The target is human BTB/POZ domain-containing protein KCTD6.

Target sequence: MDNGDWGYMMTDPVTLNVGGHLYTTSLTTLTRYPDSMLGAMFGGDFPTARDPQGNYFIDRDGPLFRYVLNFLRTSELTLPLDFKEFDLLRKEADFYQIEPLIQCLNDPKPLYPMDTFEEVVELSSTRKLSKYSNPVAVIITQLTITTKVHSLLEGISNYFTKWNKHMMDTRDCQVSFTFGPCDYHQEVSLRVHLMEYITKQGFTIRNTRVHHMSERANENTVEHNWTFCRLARKTDD

Starting binder sequence: MEMRMTLRQSKELLERLVDANIQFLIITNSPNPGPDLDQIVEVFLEVDDDDEAIQRARDIVREVQ

Co-folded model of the target and the binder:
Amino acid sequence: MDNGDWGYMMTDPVTLNVGGHLYTTSLTTLTRYPDSMLGAMFGGDFPTARDPQGNYFIDRDGPLFRYVLNFLRTSELTLPLDFKEFDLLRKEADFYQIEPLIQCLNDPKPLYPMDTFEEVVELSSTRKLSKYSNPVAVIITQLTITTKVHSLLEGISNYFTKWNKHMMDTRDCQVSFTFGPCDYHQEVSLRVHLMEYITKQGFTIRNTRVHHMSERANENTVEHNWTFCRLARKTDD
Amino acid sequence: MEMRMTLRQSKELLERLVDANIQFLIITNSPNPGPDLDQIVEVFLEVDDDDEAIQRARDIVREVQ
Repeated sequence: MDNGDWGYMMTDPVTLNVGGHLYTTSLTTLTRYPDSMLGAMFGGDFPTARDPQGNYFIDRDGPLFRYVLNFLRTSELTLPLDFKEFDLLRKEADFYQIEPLIQCLNDPKPLYPMDTFEEVVELSSTRKLSKYSNPVAVIITQLTITTKVHSLLEGISNYFTKWNKHMMDTRDCQVSFTFGPCDYHQEVSLRVHLMEYITKQGFTIRNTRVHHMSERANENTVEHNWTFCRLARKTDD
Repeated sequence: MEMRMTLRQSKELLERLVDANIQFLIITNSPNPGPDLDQIVEVFLEVDDDDEAIQRARDIVREVQ
């Protein structure tokens, strides 16, 4: 008596063929987000494509659907530690119109709880040079800092008394300083000060790269990149 | 001089300031370093030049927006 009738009422299995991969789940799982494509498909009277075996057919990436389906089951995004297909998964989330999953993929909090993790700061120095001057003239110099370590970005605002602290948004992950038309020495001076500040925060250089690009016939671009890393511990107040 | 504009507008602002030979510093804050030209960015502009150049820069800002 205790749970047999309950089991009947709680199960309504549906098999999906997603790009040749079969997934069996409940109608409840598929309709958990009624505004999604799957919620509309299985919550209404829409005709749906079937494969020759009678399964509901979806012409999308089969292996990636595993992660979409698990999100429908748990309302949490769980990925392997070495997951490398974020852009592809984002496209699948967009196709299925599962807004909470789209938000998880577009707001990349640390997806995996770990005792320690690396924090990264990217520092980029870009110089646009004129080909027609002798010596070559610097047209624009841009110094860009990219990081998710928000406290580091806030500390940079103290470096510039001219910069209104109210402009710093807590969601910002990039700040660019663009100088021109001038001697690049202003950027170098700022860059040295920023590198000192970054290293004082416990970061060390992991990598440096230099790229030379010709964007126009009369202009060259030189880009220098520094990647800084430090180990951090999760939530140690 | 502080303003909000699209990334597209900020790139035009930069080009026009260079073309006018105005000495400047632009600080741009962005939540996403992606290529979306329609995203809104916060821009701080400082003109390190004479008063005539400062007025020209104000005119350029108005025209770009």

All structures and binding outcomes described here are computed predictions, not measurements.

## Mutant 1: I26Q

The starting design is the first incumbent, the best design so far. I26Q alters its second strand, where Ile26 makes a backbone hydrogen bond with target Thr178. Computed binding is essentially unaltered, and the substitution is not kept. Gln26 makes the same bond, which probably explains the tolerance, since main-chain pairing does not require a particular side chain.

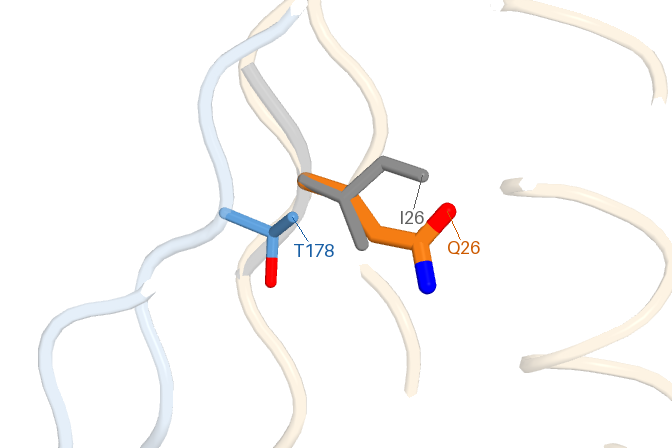
I26Q beside target Thr178, with the old side chain in gray, the new one in orange and the target in blue. Each close-up shows one of several predicted models, with close polar atoms joined by dashes; a bond that most other predictions lack is treated as absent in the text.

## Mutant 2: P33I

P33I replaces a binder loop proline that rests against target Cys173 and Gln174. The mutant is predicted to engage the target about as tightly as the incumbent, which stays. Ile33 retains contact with Gln174 but not Cys173, suggesting that the proline ring is dispensable.

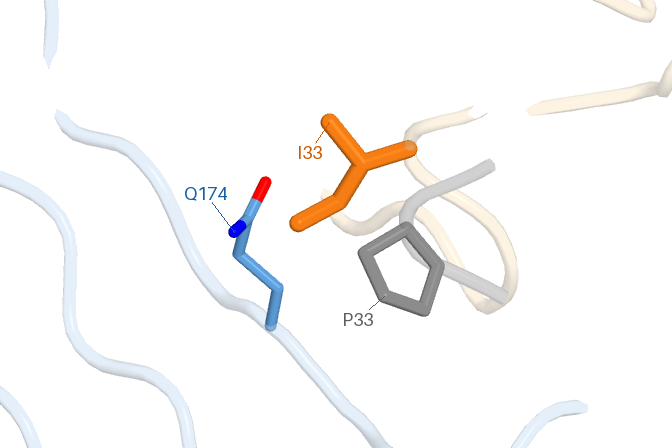
P33I with target Gln174.

## Mutant 3: E15D, S30R, E42N

Binder Glu15, in the first helix, has no steady target contact. Ser30, in the second strand, pairs through its backbone with target Cys173 and Gln174. Glu42, in the binder's third strand, touches target Met167 and lies near Asp169 and Asp172. Together, E15D, S30R and E42N produce tighter predicted binding, and this mutant becomes the incumbent.

Arg30 keeps the backbone bonds and adds packing and a hydrogen bond with target Gln174. Asn42 only grazes target Asp169, and Asp15 still has no steady partner. The added contacts and the removal of a negative charge beside two target aspartates are both plausible causes, but neither is isolated.

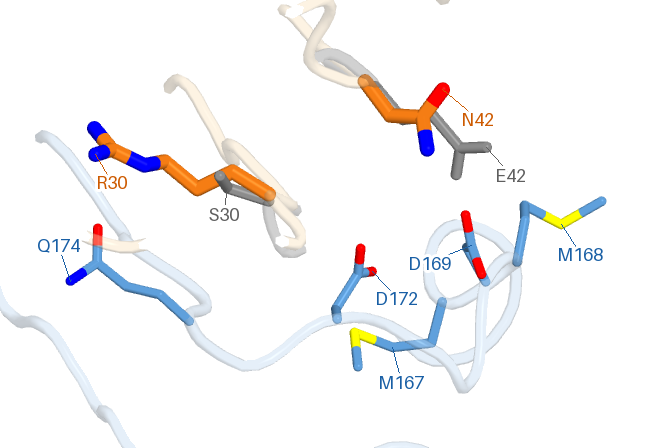
S30R and E42N with target Met167, Met168, Asp169, Asp172 and Gln174.

## Mutant 4: L25W, R30D

L25W and R30D both alter the binder's second strand. Leu25 lies against target Phe177 and Phe179, while Arg30 bonds with target Cys173 and Gln174. With these substitutions, the binder is predicted to hold the target far less firmly, and both are discarded.

The binder adopts a different pose, in which Trp25 packs and hydrogen-bonds with target His211 and Asp30 brushes target Ile205 and Thr208. Tryptophan may be too bulky for the original site, and aspartate may be repelled by the target's acidic loop. Their effects cannot be separated.

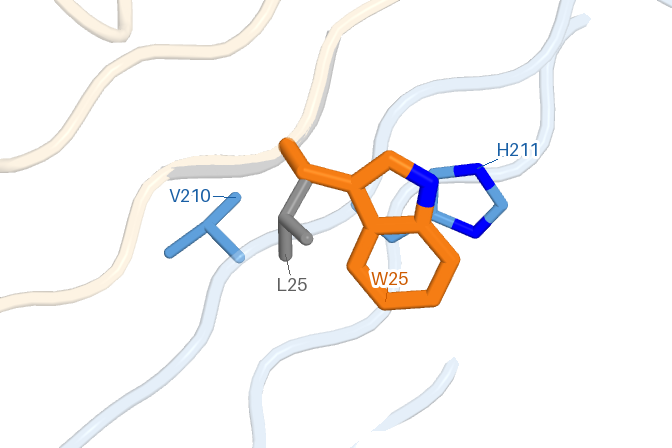
L25W with target Val210 and His211.

## Mutant 5: I26M, P31S

Binder Ile26 pairs with the backbone of target Thr178, and the loop residue Pro31 lightly touches target Arg171, Asp172 and Cys173. Compared with the incumbent, the I26M, P31S mutant is judged slightly better in predicted binding, and both substitutions are carried forward.

Met26 preserves the backbone bond, Ser31 settles against target Arg171, and binder Pro33 shifts its contact from target Thr146 to Cys173. A more flexible loop may fit the target a little better, although a contribution from methionine cannot be excluded.

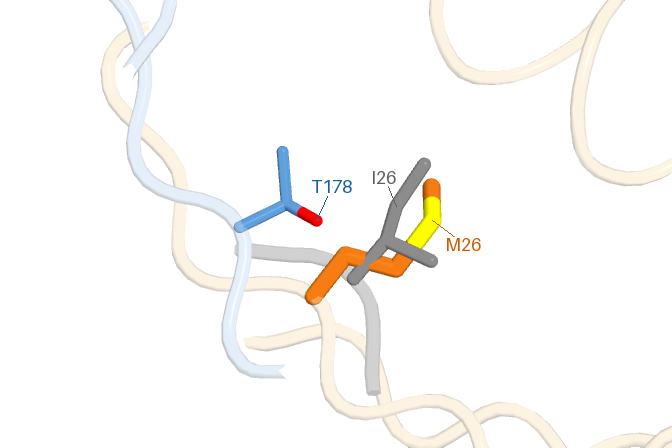
I26M with target Thr178.

## Mutant 6: V18W, N21M, P33D

Val18, in the binder's first helix, contacts target Ile139. In the binder's loops, Asn21 grazes target Pro181 and Pro33 rests on target Cys173. The computed outcome of V18W, N21M and P33D is a large loss of engagement, and the incumbent stands.

No reliable bound arrangement emerges, so contacts cannot explain the loss. Excess bulk at position 18, a disturbed loop at 21 and a new negative charge at 33 are all candidates.

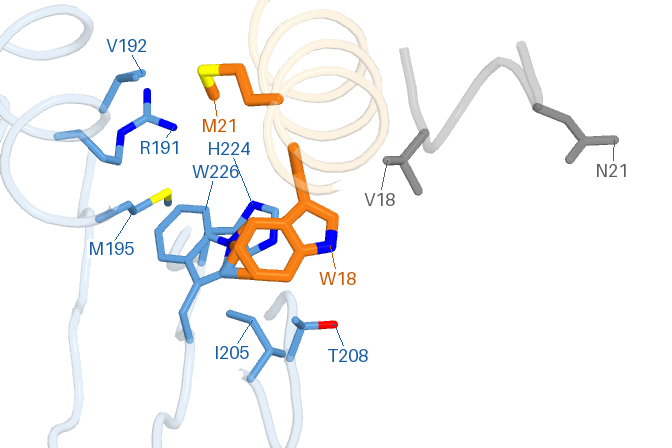
V18W and N21M with target Arg191, Val192, Met195, Ile205, Thr208, His224 and Trp226.

## Mutant 7: F24Q, P33M

Phe24, in the binder's second strand, lies across target Thr178, Phe179 and Gly180 and bonds with the Gly180 backbone. Binder Pro33 touches target Cys173. Computed binding for F24Q with P33M is much weaker, and neither is kept.

The mutant cannot be placed on the target with confidence. Because position 33 tolerates another hydrophobic residue in mutant 2, suspicion falls mainly on the loss of the aromatic ring, though F24Q is not tested alone.

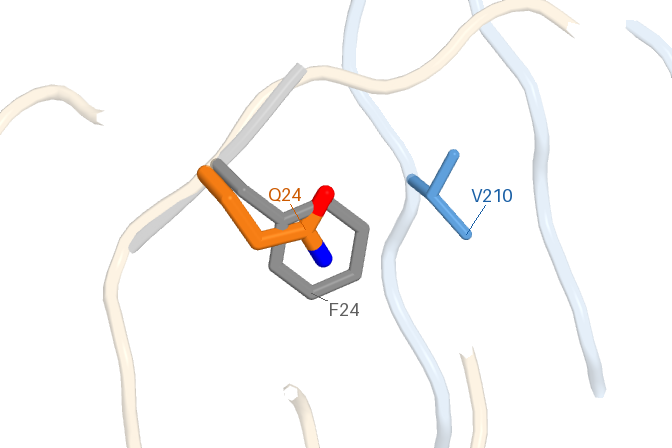
F24Q with target Val210.

## Mutant 8: E2R

E2R reverses a charge in the binder's first strand, where Glu2 contacts target Met167. The binder bearing it is predicted to engage the target slightly more tightly and becomes the incumbent.

Arg2 still lies against Met167, and binder Phe44 regains contact with that methionine. No new salt bridge appears, but a more positive surface may suit the target loop that carries Asp169 and Asp172.

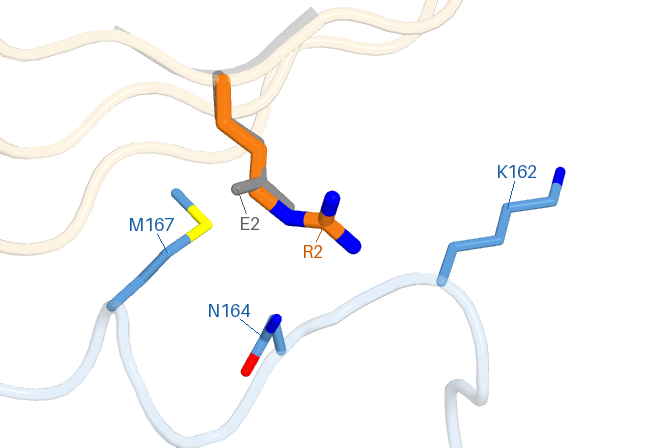
E2R with target Lys162, Asn164 and Met167.

## Mutant 9: L14T, N29A, D48P

Leu14, in the binder's first helix, contacts target Ile140 and Thr178. Asn29, in its second strand, skims target Trp163, Met167, Met168, Asp172, Gln174 and Val175, and binder loop residue Asp48 has no steady partner. L14T, N29A and D48P produce roughly equivalent predicted binding and are not adopted.

Thr14 keeps only glancing contacts, Ala29 meets target Trp163, and Pro48 remains unengaged. Binder Asp15 gains a salt bridge with target Lys128, and binder Val18 reaches target Ile140 and Pro181. These gains may offset the reduced packing at position 14.

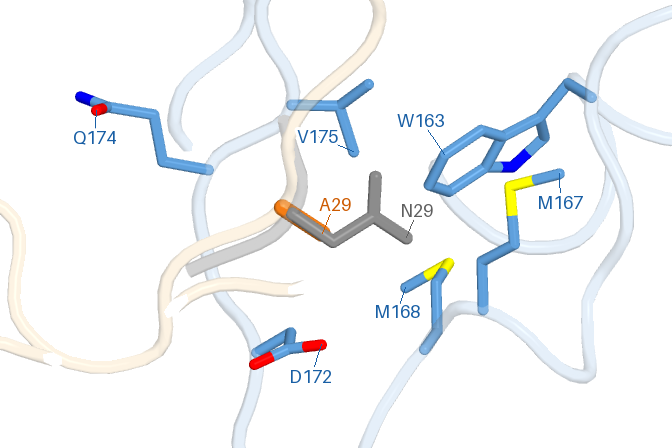
N29A with target Trp163, Met167, Met168, Asp172, Gln174 and Val175.

## Mutant 10: N21L

N21L replaces a binder loop asparagine that has only marginal contact with target Pro181. With it, the modelled binder holds the target far less firmly, and the incumbent is retained.

No dependable pose is found, and the slight original contact does not explain so large an effect. Asparagine can adopt turn conformations that are unfavorable for leucine, so it may shape the loop leading into the second strand. This would also fit the result for mutant 6, which carries N21M.

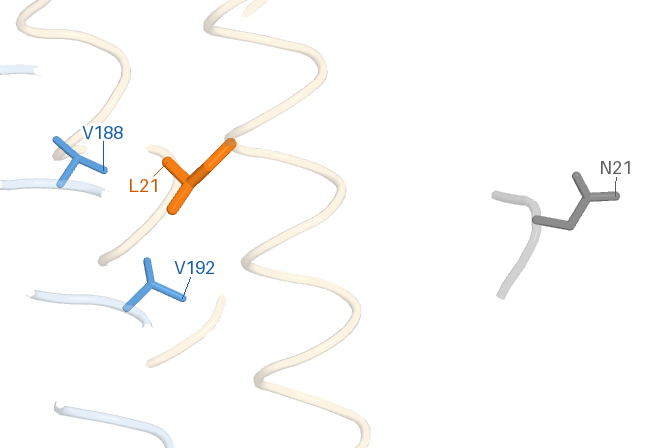
N21L with target Val188 and Val192.

## Mutant 11: R2H, V18R, I27T

Binder Arg2 contacts target Met167, and Val18 lightly touches target Ile139 and Ile140. Ile27, in the binder's second strand, sits against target Trp163 and Phe177. Set against the incumbent, the R2H, V18R, I27T mutant is judged worse in predicted binding and is dropped.

His2 moves to target His166. Arg18 lies against both isoleucines and forms a salt bridge with target Glu219, while Thr27 keeps both aromatic partners and adds target Met167. The contacts alone do not explain the decline. One possibility is the cost of burying a hydroxyl group among nonpolar side chains at position 27.

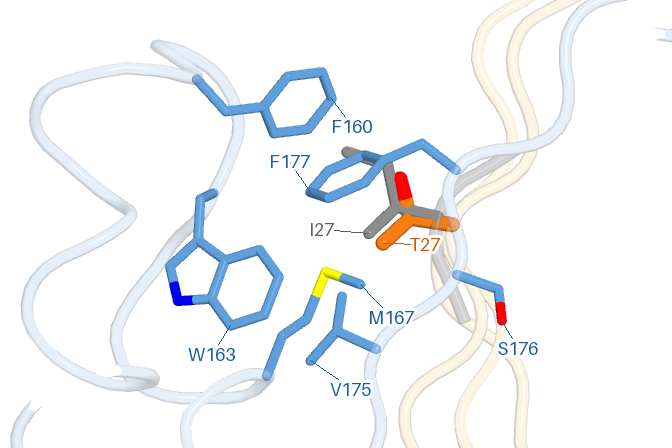
I27T with target Phe160, Trp163, Met167, Val175, Ser176 and Phe177.

## Mutant 12: L14E, I22L, N29L

Binder Leu14 rests on target Ile140 and Thr178, loop residue Ile22 brushes target Gly180 and Pro181, and Asn29 loosely borders the target patch around Trp163, Met168 and Val175. The predicted outcome of L14E, I22L and N29L is no appreciable change in engagement, so the incumbent remains.

Glu14 gives up target Ile140 but hydrogen-bonds with Thr178, Leu22 stays peripheral, and Leu29 fits against target Met168 and Val175. Binder Ile27, Phe44 and Glu46 lose packing with target Trp163, Met167 and Lys162, respectively. The gains and losses appear to cancel.

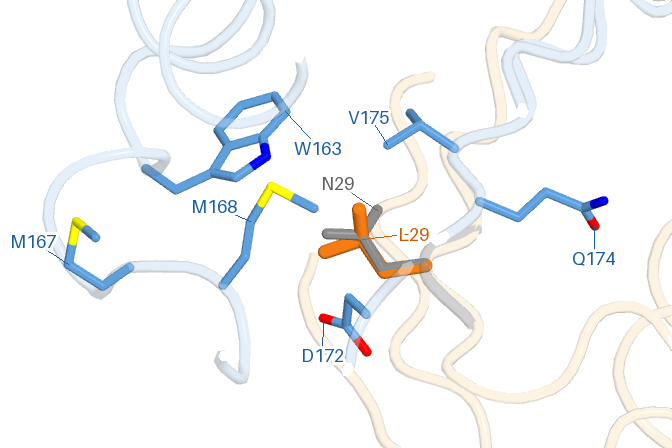
N29L with target Trp163, Met167, Met168, Asp172, Gln174 and Val175.

## Mutant 13: I27H

I27H replaces the binder isoleucine that contacts target Trp163 and Phe177. Computed binding is far weaker, and Ile27 is retained.

The mutant has no well-defined position on the target. A flat, polar imidazole probably fits this hydrophobic site poorly, a reading consistent with the decline of mutant 11, which places threonine here.

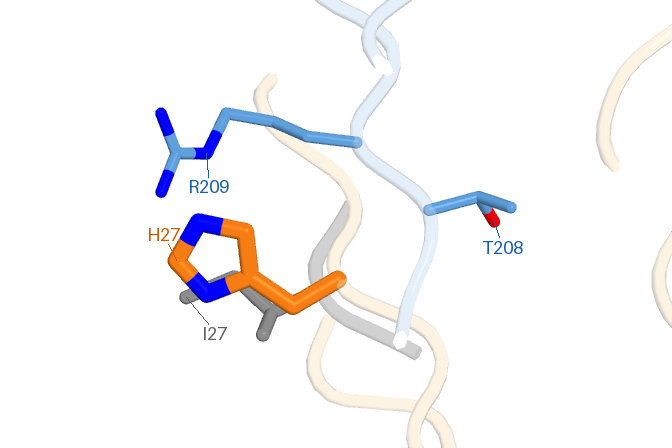
I27H with target Thr208 and Arg209.

## Mutant 14: L25F, T28V

In the binder's second strand, Leu25 contacts target Phe177 and Phe179, and Thr28 pairs with the backbone of target Ser176. The binder bearing L25F and T28V is expected to engage the target far less tightly than the incumbent and is set aside.

No trustworthy complex is obtained. Valine resembles threonine in shape and can make the same backbone bond, so crowding by Phe25 seems the likelier cause, as proposed for Trp25. Neither aromatic substitution is tested alone, however.

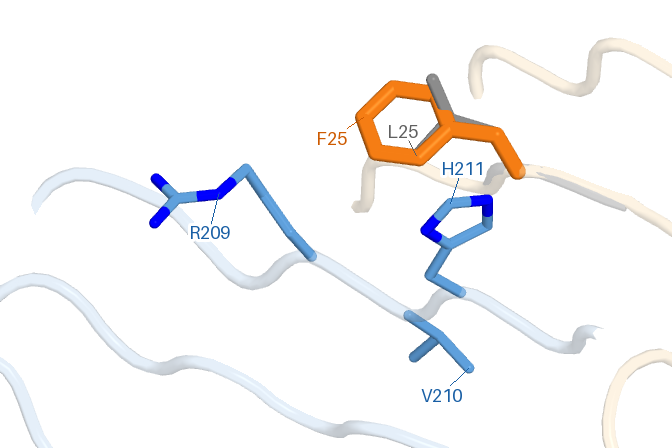
L25F with target Arg209, Val210 and His211.

## Mutant 15: R2K, N21G, P33A

Binder Arg2 and Pro33 contact target Met167 and Cys173, respectively, and Asn21 just reaches target Pro181. R2K, N21G and P33A produce looser predicted binding than the incumbent and are not carried forward.

Lys2 shifts to target Met168, Gly21 has no steady partner, and Ala33 only skims target Thr146, Cys173 and Gln174. Binder Ser31 and Phe44 lose their packing with target Arg171 and Met167. Greater loop flexibility may loosen the fit, but no single substitution can be held responsible.

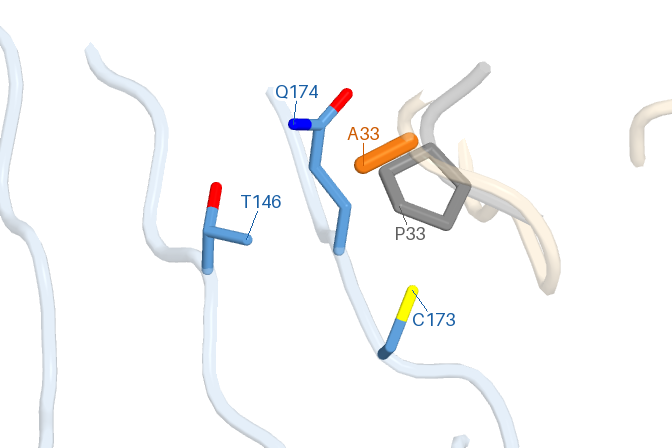
P33A with target Thr146, Cys173 and Gln174.

## Mutant 16: R2T, L14H, Q23V

Binder Arg2 touches target Met167, Leu14 lies against target Ile140 and Thr178, and loop residue Gln23 grazes target Gly180 and Pro181. Relative to the incumbent, predicted binding of the R2T, L14H, Q23V mutant is judged worse, and it is not kept.

Thr2 scarcely reaches Met167, His14 retains only Ile140, and Val23 remains marginal. Binder Phe24 also loses target Thr178. Thinner packing around Met167 and Thr178 may account for the decline.

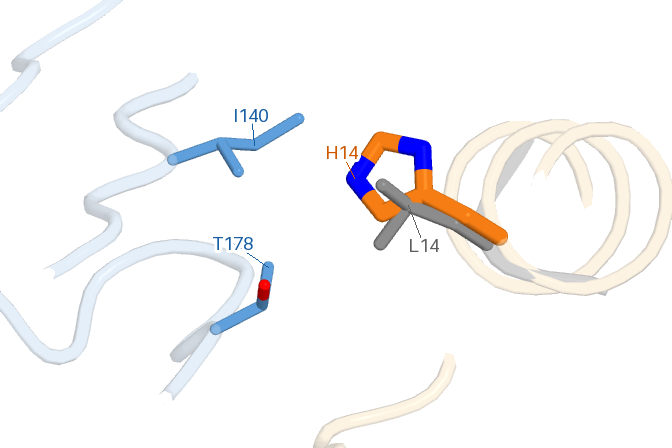
L14H with target Ile140 and Thr178.

## Best design and predicted preferences

The best design is mutant 8, which carries E2R, E15D, I26M, S30R, P31S and E42N. Its predicted binding is far better than that of the starting design, and its interface is modelled with confidence.

Final binder sequence: MRMRMTLRQSKELLDRLVDANIQFLMITNRSNPGPDLDQIVNVFLEVDDDDEAIQRARDIVREVQ

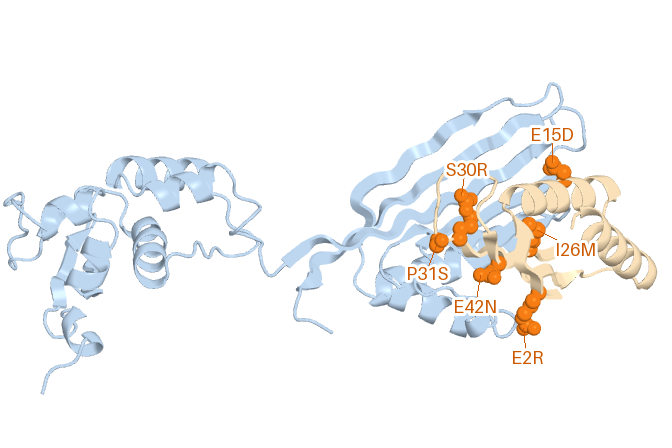
The final complex, with the target in pale blue, the binder in pale orange and side chains that differ from the start as orange spheres.

The predictions favor a binder whose second strand pairs with the target strand from Cys173 to Gly180, through backbone bonds at binder positions 24, 26, 28 and 30. Position 26 accepts isoleucine, glutamine or methionine, but its neighbors appear more selective. The favored residues are an aromatic Phe24 over target Thr178 and Gly180, an aliphatic Leu25 against target Phe177 and Phe179, and a nonpolar Ile27 against target Trp163 and Phe177.

Around the target's acidic loop, the favored binder combines Arg2 and Arg30 with neutral Asn42 and Ser31, although only the slight benefit of Arg2 is isolated. Binder Phe44 adds packing with target Lys162 and Met167, and binder Glu46 forms a salt bridge with that lysine. Binder positions 14, 29 and 33 allow some variation.

The predictions argue most directly against histidine at binder position 27 and leucine in place of Asn21, even though that asparagine hardly meets the target. With less certainty, because the evidence comes from combined substitutions, they disfavor a polar residue at 24, aromatic bulk at 25 and a negative charge at 30.